# Nanobody substitutions at the surface of a metallo-beta-lactamase domain

Target, an Actinomycetes metallo-beta-lactamase domain-containing protein: MLIDDDLRLTKTSVGPMDNNAYLLTVGDDALLIDAAAEADVLLNQVQGLNLVGVVTTHRHHDHIGALAEVIAATGAHAYAGRPDAAAITEATGVACREVWDGDEIELGPVRLQVIGLVGHTPGSITLALSPADGPVRLFTGDSLFPGGVGKTWRPGDFVTLLADVEAKLFEPYGDDTIVHPGHGADTTLGAERPHLDEWRARGW

Starting nanobody (VHH): QVQLQESGGGLVQPGGSLRLSCAASGSLFKYRDFGWYRQPPGKQREWVATIESLGYTEYADSVKGRFAISRDNAKNTVYLQMNDLKPEDTAVYYCNAFFGFLDSWGQGTQVTVSS

Computed backbone of the complex, before any changes:
Amino acid sequence: MLIDDDLRLTKTSVGPMDNNAYLLTVGDDALLIDAAAEADVLLNQVQGLNLVGVVTTHRHHDHIGALAEVIAATGAHAYAGRPDAAAITEATGVACREVWDGDEIELGPVRLQVIGLVGHTPGSITLALSPADGPVRLFTGDSLFPGGVGKTWRPGDFVTLLADVEAKLFEPYGDDTIVHPGHGADTTLGAERPHLDEWRARGW
Amino acid sequence: QVQLQESGGGLVQPGGSLRLSCAASGSLFKYRDFGWYRQPPGKQREWVATIESLGYTEYADSVKGRFAISRDNAKNTVYLQMNDLKPEDTAVYYCNAFFGFLDSWGQGTQVTVSS
């Protein structure tokens, strides 16, 4: 899918957990979001491109299954949210460049904003892409889905995650903003915004 | 879709121990997070412990130091070791598997702590 002049997005469902791997390309440069599974499929997609980075949205096993193989084959930089990075390195052997709330990740002339969202894991991140033409896109991992926020265990964790999602996603970005979650279908902030009070009341 | 079956409940004296098991169906066990919840008589279901896919654990304050959650990926089984049991631990204990926004619950196993 062409987002902007040279900016292209490819969404691929990989592995038995239906993980979404997102490939952004600008010219010959590429950034992969969640090397979750099926390294052979992912490596085929980046063939002939300069894969500059792989971003892991959070430390859960199903989002990191192909990370080591993709990094070994491409030499790309691995990025992870600071509170999750050590766990990802322990599980995969891959050294991660730590990023957190307010940082940026570069893809050629494009800058992706890093947004830290605590609750699903301690170090979950969302990437915000603001193309020159078209809506903002949020790669939310497992923090925001159609119909709700990601699983939390304690009531305090849910309150924290919902507050972060409201303050950092729903307040700064408009209704036409596209949400690209770690599993399943896309949504928009406009489609989800009317349900925030419902989510708060139901507690999950 | 995962199906969950708890076992290992029963009657035990205060100070005793029980080990609950939660057998999970399917081939995706290693990717899932699991939790134990309990429902005491006449009360709402409450969270007890969680184990993440990478093995990180967390516990409710009321059970910390007494209960230990673990997982065996080879047997597709989650365990809850309950030590130093007290009458207030009497409840139906439920296993929960969660993935994104989808969850699955077992049918529960009764634990009764009675002097």

The site comprised target loops bearing Pro16, Met17, Arg59, His60, Phe145 and Lys151 to Arg154, together with helical residues including His61, Asp62 and Ala91. All structures and binding outcomes were computed, with no experimental measurement behind them.

Numbering is sequential along each chain and follows no antibody scheme. Substituted residues always belong to the binder, and their contact partners to the target. Each candidate was built from, and compared with, the best design so far, called the parent sequence.

## CDR2 and CDR3 along the histidine and lysine loops

The first candidate changed Ser53 to Asn and Phe101 to Tyr. Ser53 had hydrogen-bonded to the backbone of target His61, and Phe101 had rested against Phe145. The predicted hold on the target loosened greatly. No reliable binding arrangement emerged, so neither substitution could be singled out.

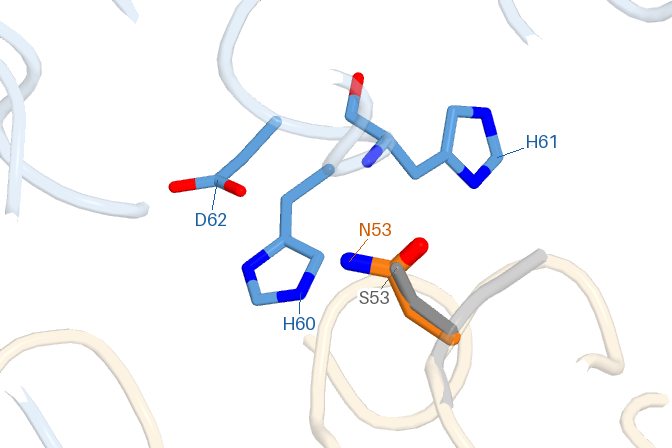
Ser53 to Asn, laid onto the parent pose near target His60, His61 and Asp62, with the old side chain gray, the new one orange and target residues blue. Here and below, any dashes link polar atoms that lie close in one sampled model; the text goes by what most predictions agree on, which may be fewer bonds.

The next combined Glu52 to Gly, Tyr59 to Arg and Gly100 to Leu. Glu52 had formed a salt bridge with target Arg59, Tyr59 had grazed Arg154, and Gly100 had shared a backbone hydrogen bond with Lys151. The candidate was predicted to be affinity-lowering. Its placement was uncertain, but removing the bridging carboxylate was one plausible cost.

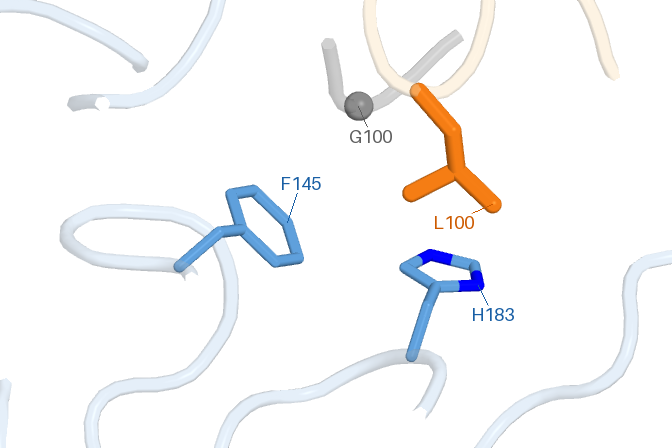
Gly100 to Leu, with target Phe145 and His183.

Ser53 to Thr and Phe98 to Val altered the residues touching target His61 and Lys151, respectively. The predicted effect on binding was about neutral, and the parent sequence stayed. Thr53 kept the backbone hydrogen bond and leaned on His61, while Val98 reached both Lys151 and Trp153. Binder Leu28 lost Met17. An aromatic ring at position 98 appeared dispensable.

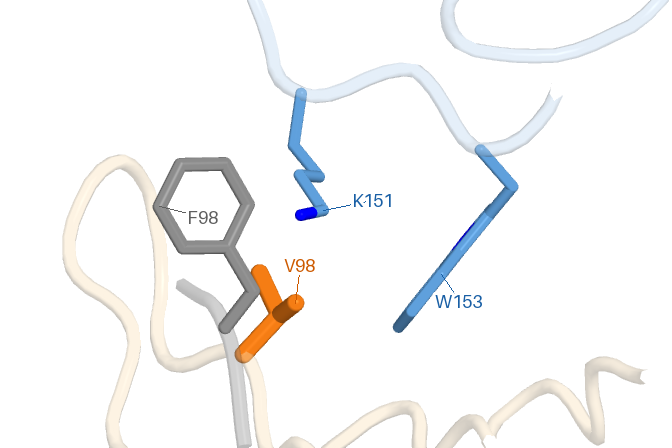
Phe98 to Val, with target Lys151 and Trp153.

Glu52 to Gln, Ser53 to Gln and Leu54 to Met replaced the Arg59 salt bridge partner, the His61 hydrogen-bond partner and a side chain nestled among target His61, Ile64 and Ala91. Much predicted affinity was lost, and the binder could not be placed with confidence. Lost charge or crowding by the longer side chain at 53 might have contributed.

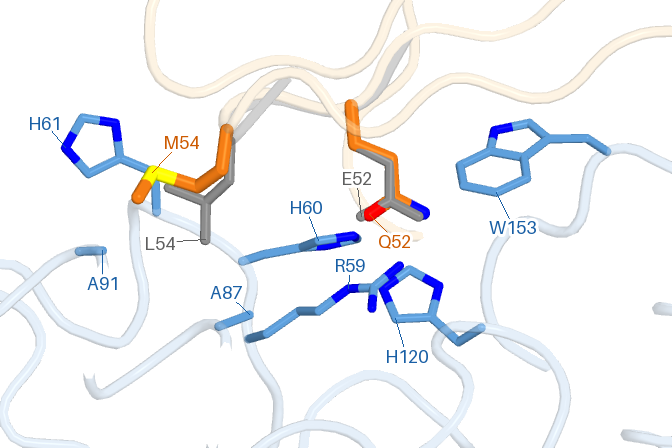
Leu54 to Met and Glu52 to Gln, laid onto the parent pose, with target residues including Arg59, His60, His61 and Ala91.

## CDR1 at Pro16 and Met17, with the neighboring loops

Leu28 to Ile was paired with Asn96 to Glu. Leu28 had covered target Pro16 and Met17, and Asn96 had hydrogen-bonded to Lys151. The modelled hold was essentially unchanged, and neither substitution was kept. Ile28 preserved both nonpolar contacts, while Glu96 formed a salt bridge with Lys151 and touched Trp153. The cost of stripping water from the carboxylate may have offset the new attraction.

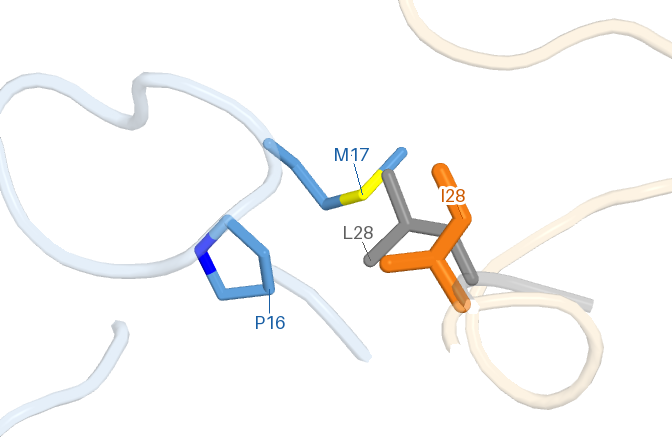
Leu28 to Ile, with target Pro16 and Met17.

Leu28 to Arg, Ser53 to Arg and Tyr59 to Arg changed residues that had met Pro16 and Met17, His61 and, marginally, Arg154. This candidate was predicted to be strongly affinity-lowering and yielded no dependable pose. Long cationic side chains probably suited neither the nonpolar patch nor a surface already carrying arginines.

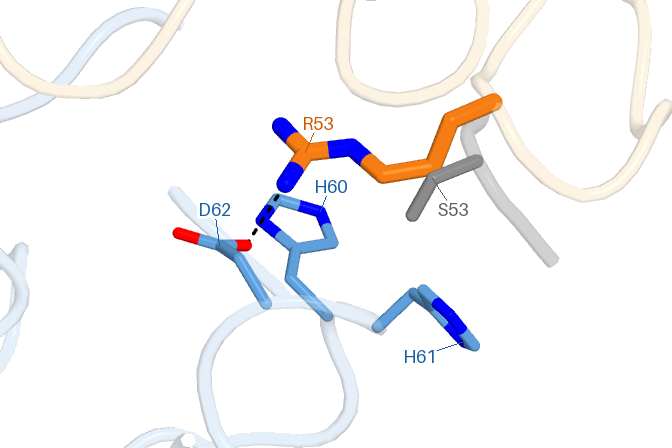
Ser53 to Arg, with target His60, His61 and Asp62.

Thr50 to Trp and Phe101 to Tyr enlarged the residues lying against target Trp153 and Phe145. The computed effect was a reduction in binding, with the binding geometry unresolved. Tryptophan may have crowded Trp153. Tyr101 had now appeared in two weaker candidates, though never alone.

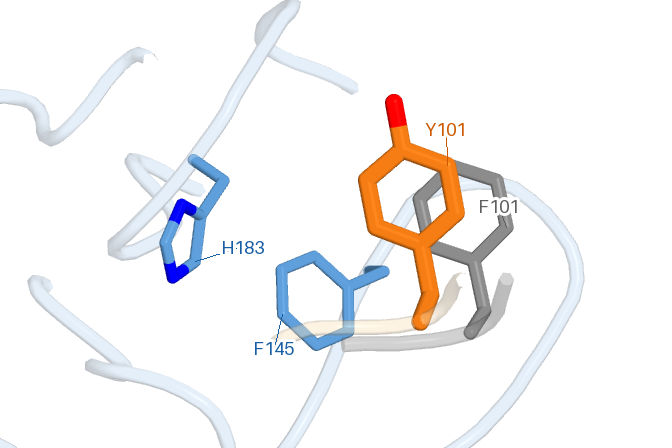
Phe101 to Tyr, with target Phe145 and His183.

Tyr31 to Phe came with Gly100 to Ser. Tyr31 had contacted target Pro16, Met17, His61 and Asp62, and Gly100 had supplied the backbone bond to Lys151. Predicted affinity was gained, and this became the parent sequence. Phe31 retained those partners, whereas Ser100 made no persistent contact. Binder Asp33 gained Trp153, and Phe101 gained Gly147 and Gly148. Removing a hydroxyl beside a partly nonpolar patch may have helped, but the two substitutions were not separated.

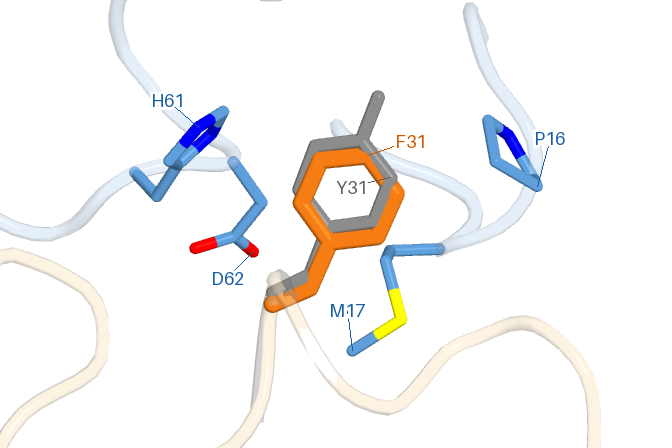
Tyr31 to Phe, with target Pro16, Met17, His61 and Asp62.

## The faces at His60, Phe145 and Trp153

Asp33 to Ser, Phe101 to Asn and Leu102 to Arg were introduced together. Asp33 had hydrogen-bonded to target His60 and touched Trp153. Phe101 had lain against Phe145, Gly147, Gly148 and Trp204, while Leu102 had no lasting partner. The predicted hold tightened, and all three were carried forward. Ser33 kept Trp153, Asn101 only brushed Phe145 and Pro146, and Arg102 stayed unengaged. Binder Glu52 took over the hydrogen bond to His60, and Ser53 settled against His61. Better seating of CDR2 may have outweighed the lost aromatic contacts.

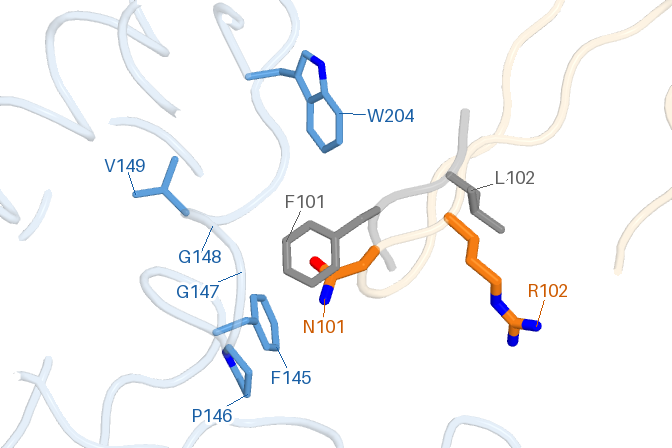
Phe101 to Asn and Leu102 to Arg, with target Phe145 to Val149 and Trp204.

Glu52 to Gln and Leu54 to Trp followed. Glu52 had engaged both Arg59 and His60 of the target, and Leu54 had fitted among Arg59, His61, Ile64 and Ala91. The pair was predicted to be strongly affinity-lowering, and no trustworthy complex resulted. Every candidate lacking Glu52 had fared poorly, suggesting that its charge mattered, although the bulky indole could also have clashed.

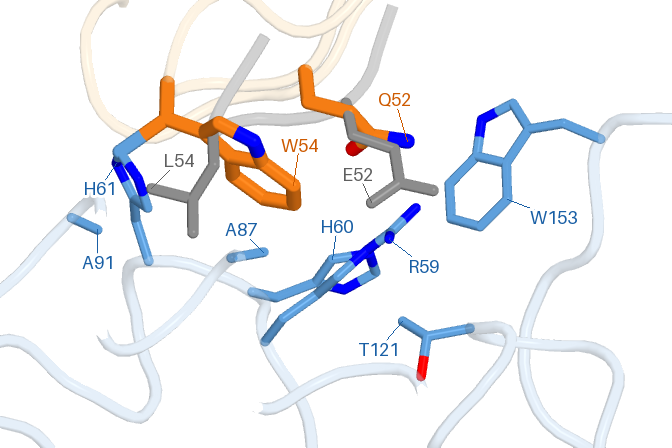
Leu54 to Trp and Glu52 to Gln, with target residues including Arg59, His60, His61 and Ala91.

Phe99 to Ile accompanied Ser100 to Gly, a return to the starting residue. Phe99 had touched target Met17, and Ser100 had only skimmed His183. The predicted effect was an improvement, giving a new parent sequence. Ile99 kept Met17, and Gly100 restored the backbone bond to Lys151. Binder Glu52 and Glu58 gained Trp153 as Ser33 and Tyr37 lost it. Trp47 reached Pro155, and Glu58 was no longer close to the like-charged Asp157. Glycine's flexibility plausibly helped, though Ile99 may have shared the credit.

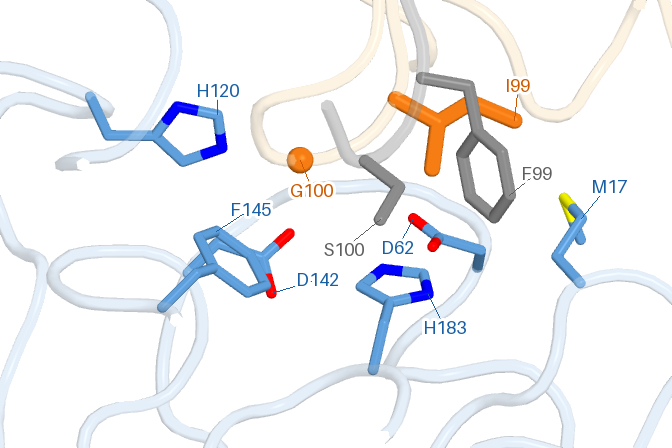
Ser100 to Gly and Phe99 to Ile, with target residues including Met17, Asp62, Phe145 and His183.

Phe31 to Leu and Phe98 to Thr removed two rings, one contacting target Met17, His61 and Asp62, the other His120, Lys151 and Trp153. Predicted affinity was neither clearly gained nor lost, and the parent sequence stood. Leu31 gave up Met17, and Thr98 gave up His120. Binder Tyr37 regained Trp153 and Tyr59 formed a backbone hydrogen bond to Arg154, while Trp47 and Glu52 lost contacts. These exchanges may have roughly cancelled.

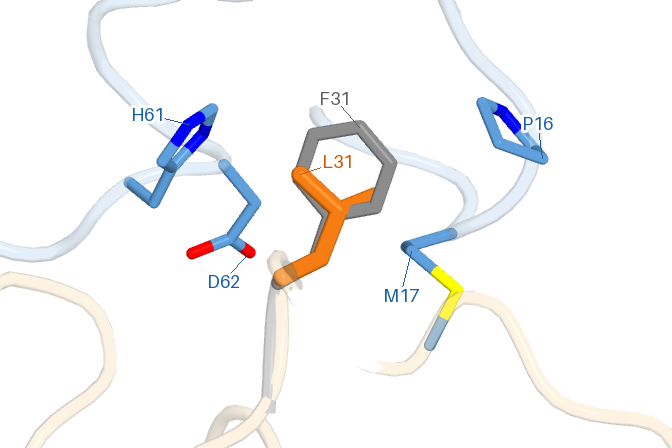
Phe31 to Leu, with target Pro16, Met17, His61 and Asp62.

## The Lys151 to Arg154 loop and its surroundings

Glu58 to Asp was combined with Phe98 to Gly. Glu58 had hydrogen-bonded to target Trp153 and formed a salt bridge with Arg154, and Phe98 had contacted His120, Lys151 and Trp153. The modelled hold tightened, and both substitutions entered the parent sequence. Asp58 kept the salt bridge despite lying near Asp157, and Gly98 made only glancing contact. Binder Ser33 and Tyr37 now met Trp153, which Glu52 released, and the Tyr59 backbone bonded to Arg154. Smaller side chains may have let the target loop settle against the nanobody's framework.

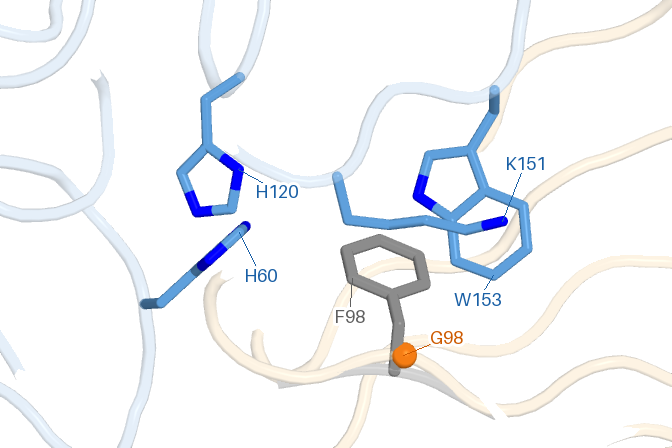
Phe98 to Gly, with target His60, His120, Lys151 and Trp153.

Ser53 to Thr and Gly100 to Val added branching to residues hydrogen-bonded to the backbones of target His61 and Lys151. The candidate was predicted to be affinity-lowering and was set aside. Both bonds survived, Thr53 touched His60, and Val100 reached Phe145 and His183. However, binder Glu52 lost its hydrogen bond to His60, and Ile99 lost Asp62. Because Thr53 had appeared in a neutral candidate, valine was the likelier cause, though this remained unproven.

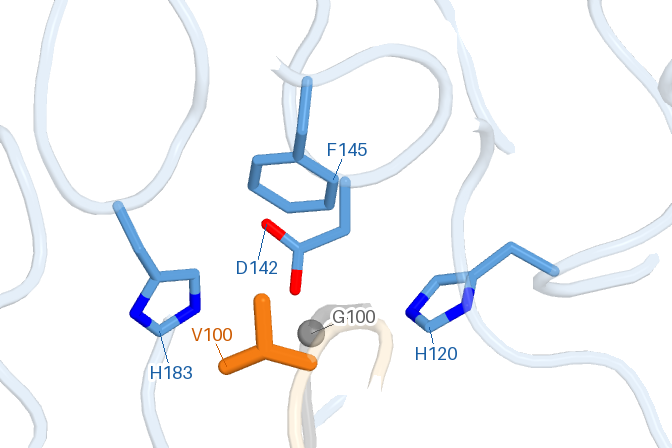
Gly100 to Val, with target His120, Asp142, Phe145 and His183.

Tyr56 to Phe and Gly100 to Pro changed a ring resting on target Arg59 and Ala87 and the residue bonded to Lys151. The computed effect was a reduction in binding, so the parent sequence was retained. Phe56 kept its partners. Pro100 touched Phe145 and His183, but the Lys151 bond disappeared, and binder Ile99 lost Met17 and Asp62. Proline, rigid and lacking a backbone NH, probably reshaped CDR3 unfavorably.

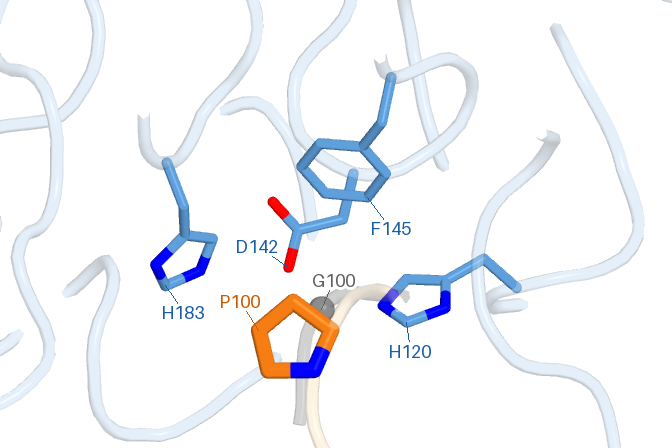
Gly100 to Pro, with target His120, Asp142, Phe145 and His183.

## The interface as a whole

The best design carried Tyr31 to Phe, Asp33 to Ser, Glu58 to Asp, Phe98 to Gly, Phe99 to Ile, Phe101 to Asn and Leu102 to Arg. It was predicted to bind far better than the starting nanobody, with a confidently modelled interface.

Its sequence was: QVQLQESGGGLVQPGGSLRLSCAASGSLFKFRSFGWYRQPPGKQREWVATIESLGYTDYADSVKGRFAISRDNAKNTVYLQMNDLKPEDTAVYYCNAGIGNRDSWGQGTQVTVSS

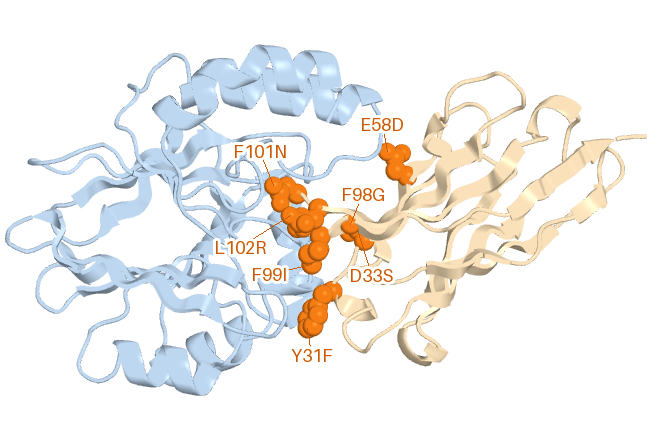
The final complex, with the target pale blue, the binder pale orange and side chains differing from the start as orange spheres.

The predictions favored acidic binder residues opposite the target's basic ones: Glu52 at Arg59 and His60, Asp58 at Arg154, and Asp103 at Lys151. Nonpolar side chains at binder positions 28, 31 and 99 covered the patch around target Met17, while a small hydroxyl-bearing residue at 53 and leucine at 54 fitted beside His61. Target Trp153 lay against binder Ser33, Tyr37, Trp47, Thr50 and Asn96, apparently helped by minimal bulk at 98. Gly100 provided the backbone bond to Lys151, and position 101 needed no aromatic ring.

The predictions disfavored candidates that removed the charge at 52, put larger side chains at 50, 53 or 54, added arginine at 28 or 59, introduced Tyr101, or placed Leu, Val or Pro at 100. Because substitutions were always tried in combination, these individual preferences remained inferences.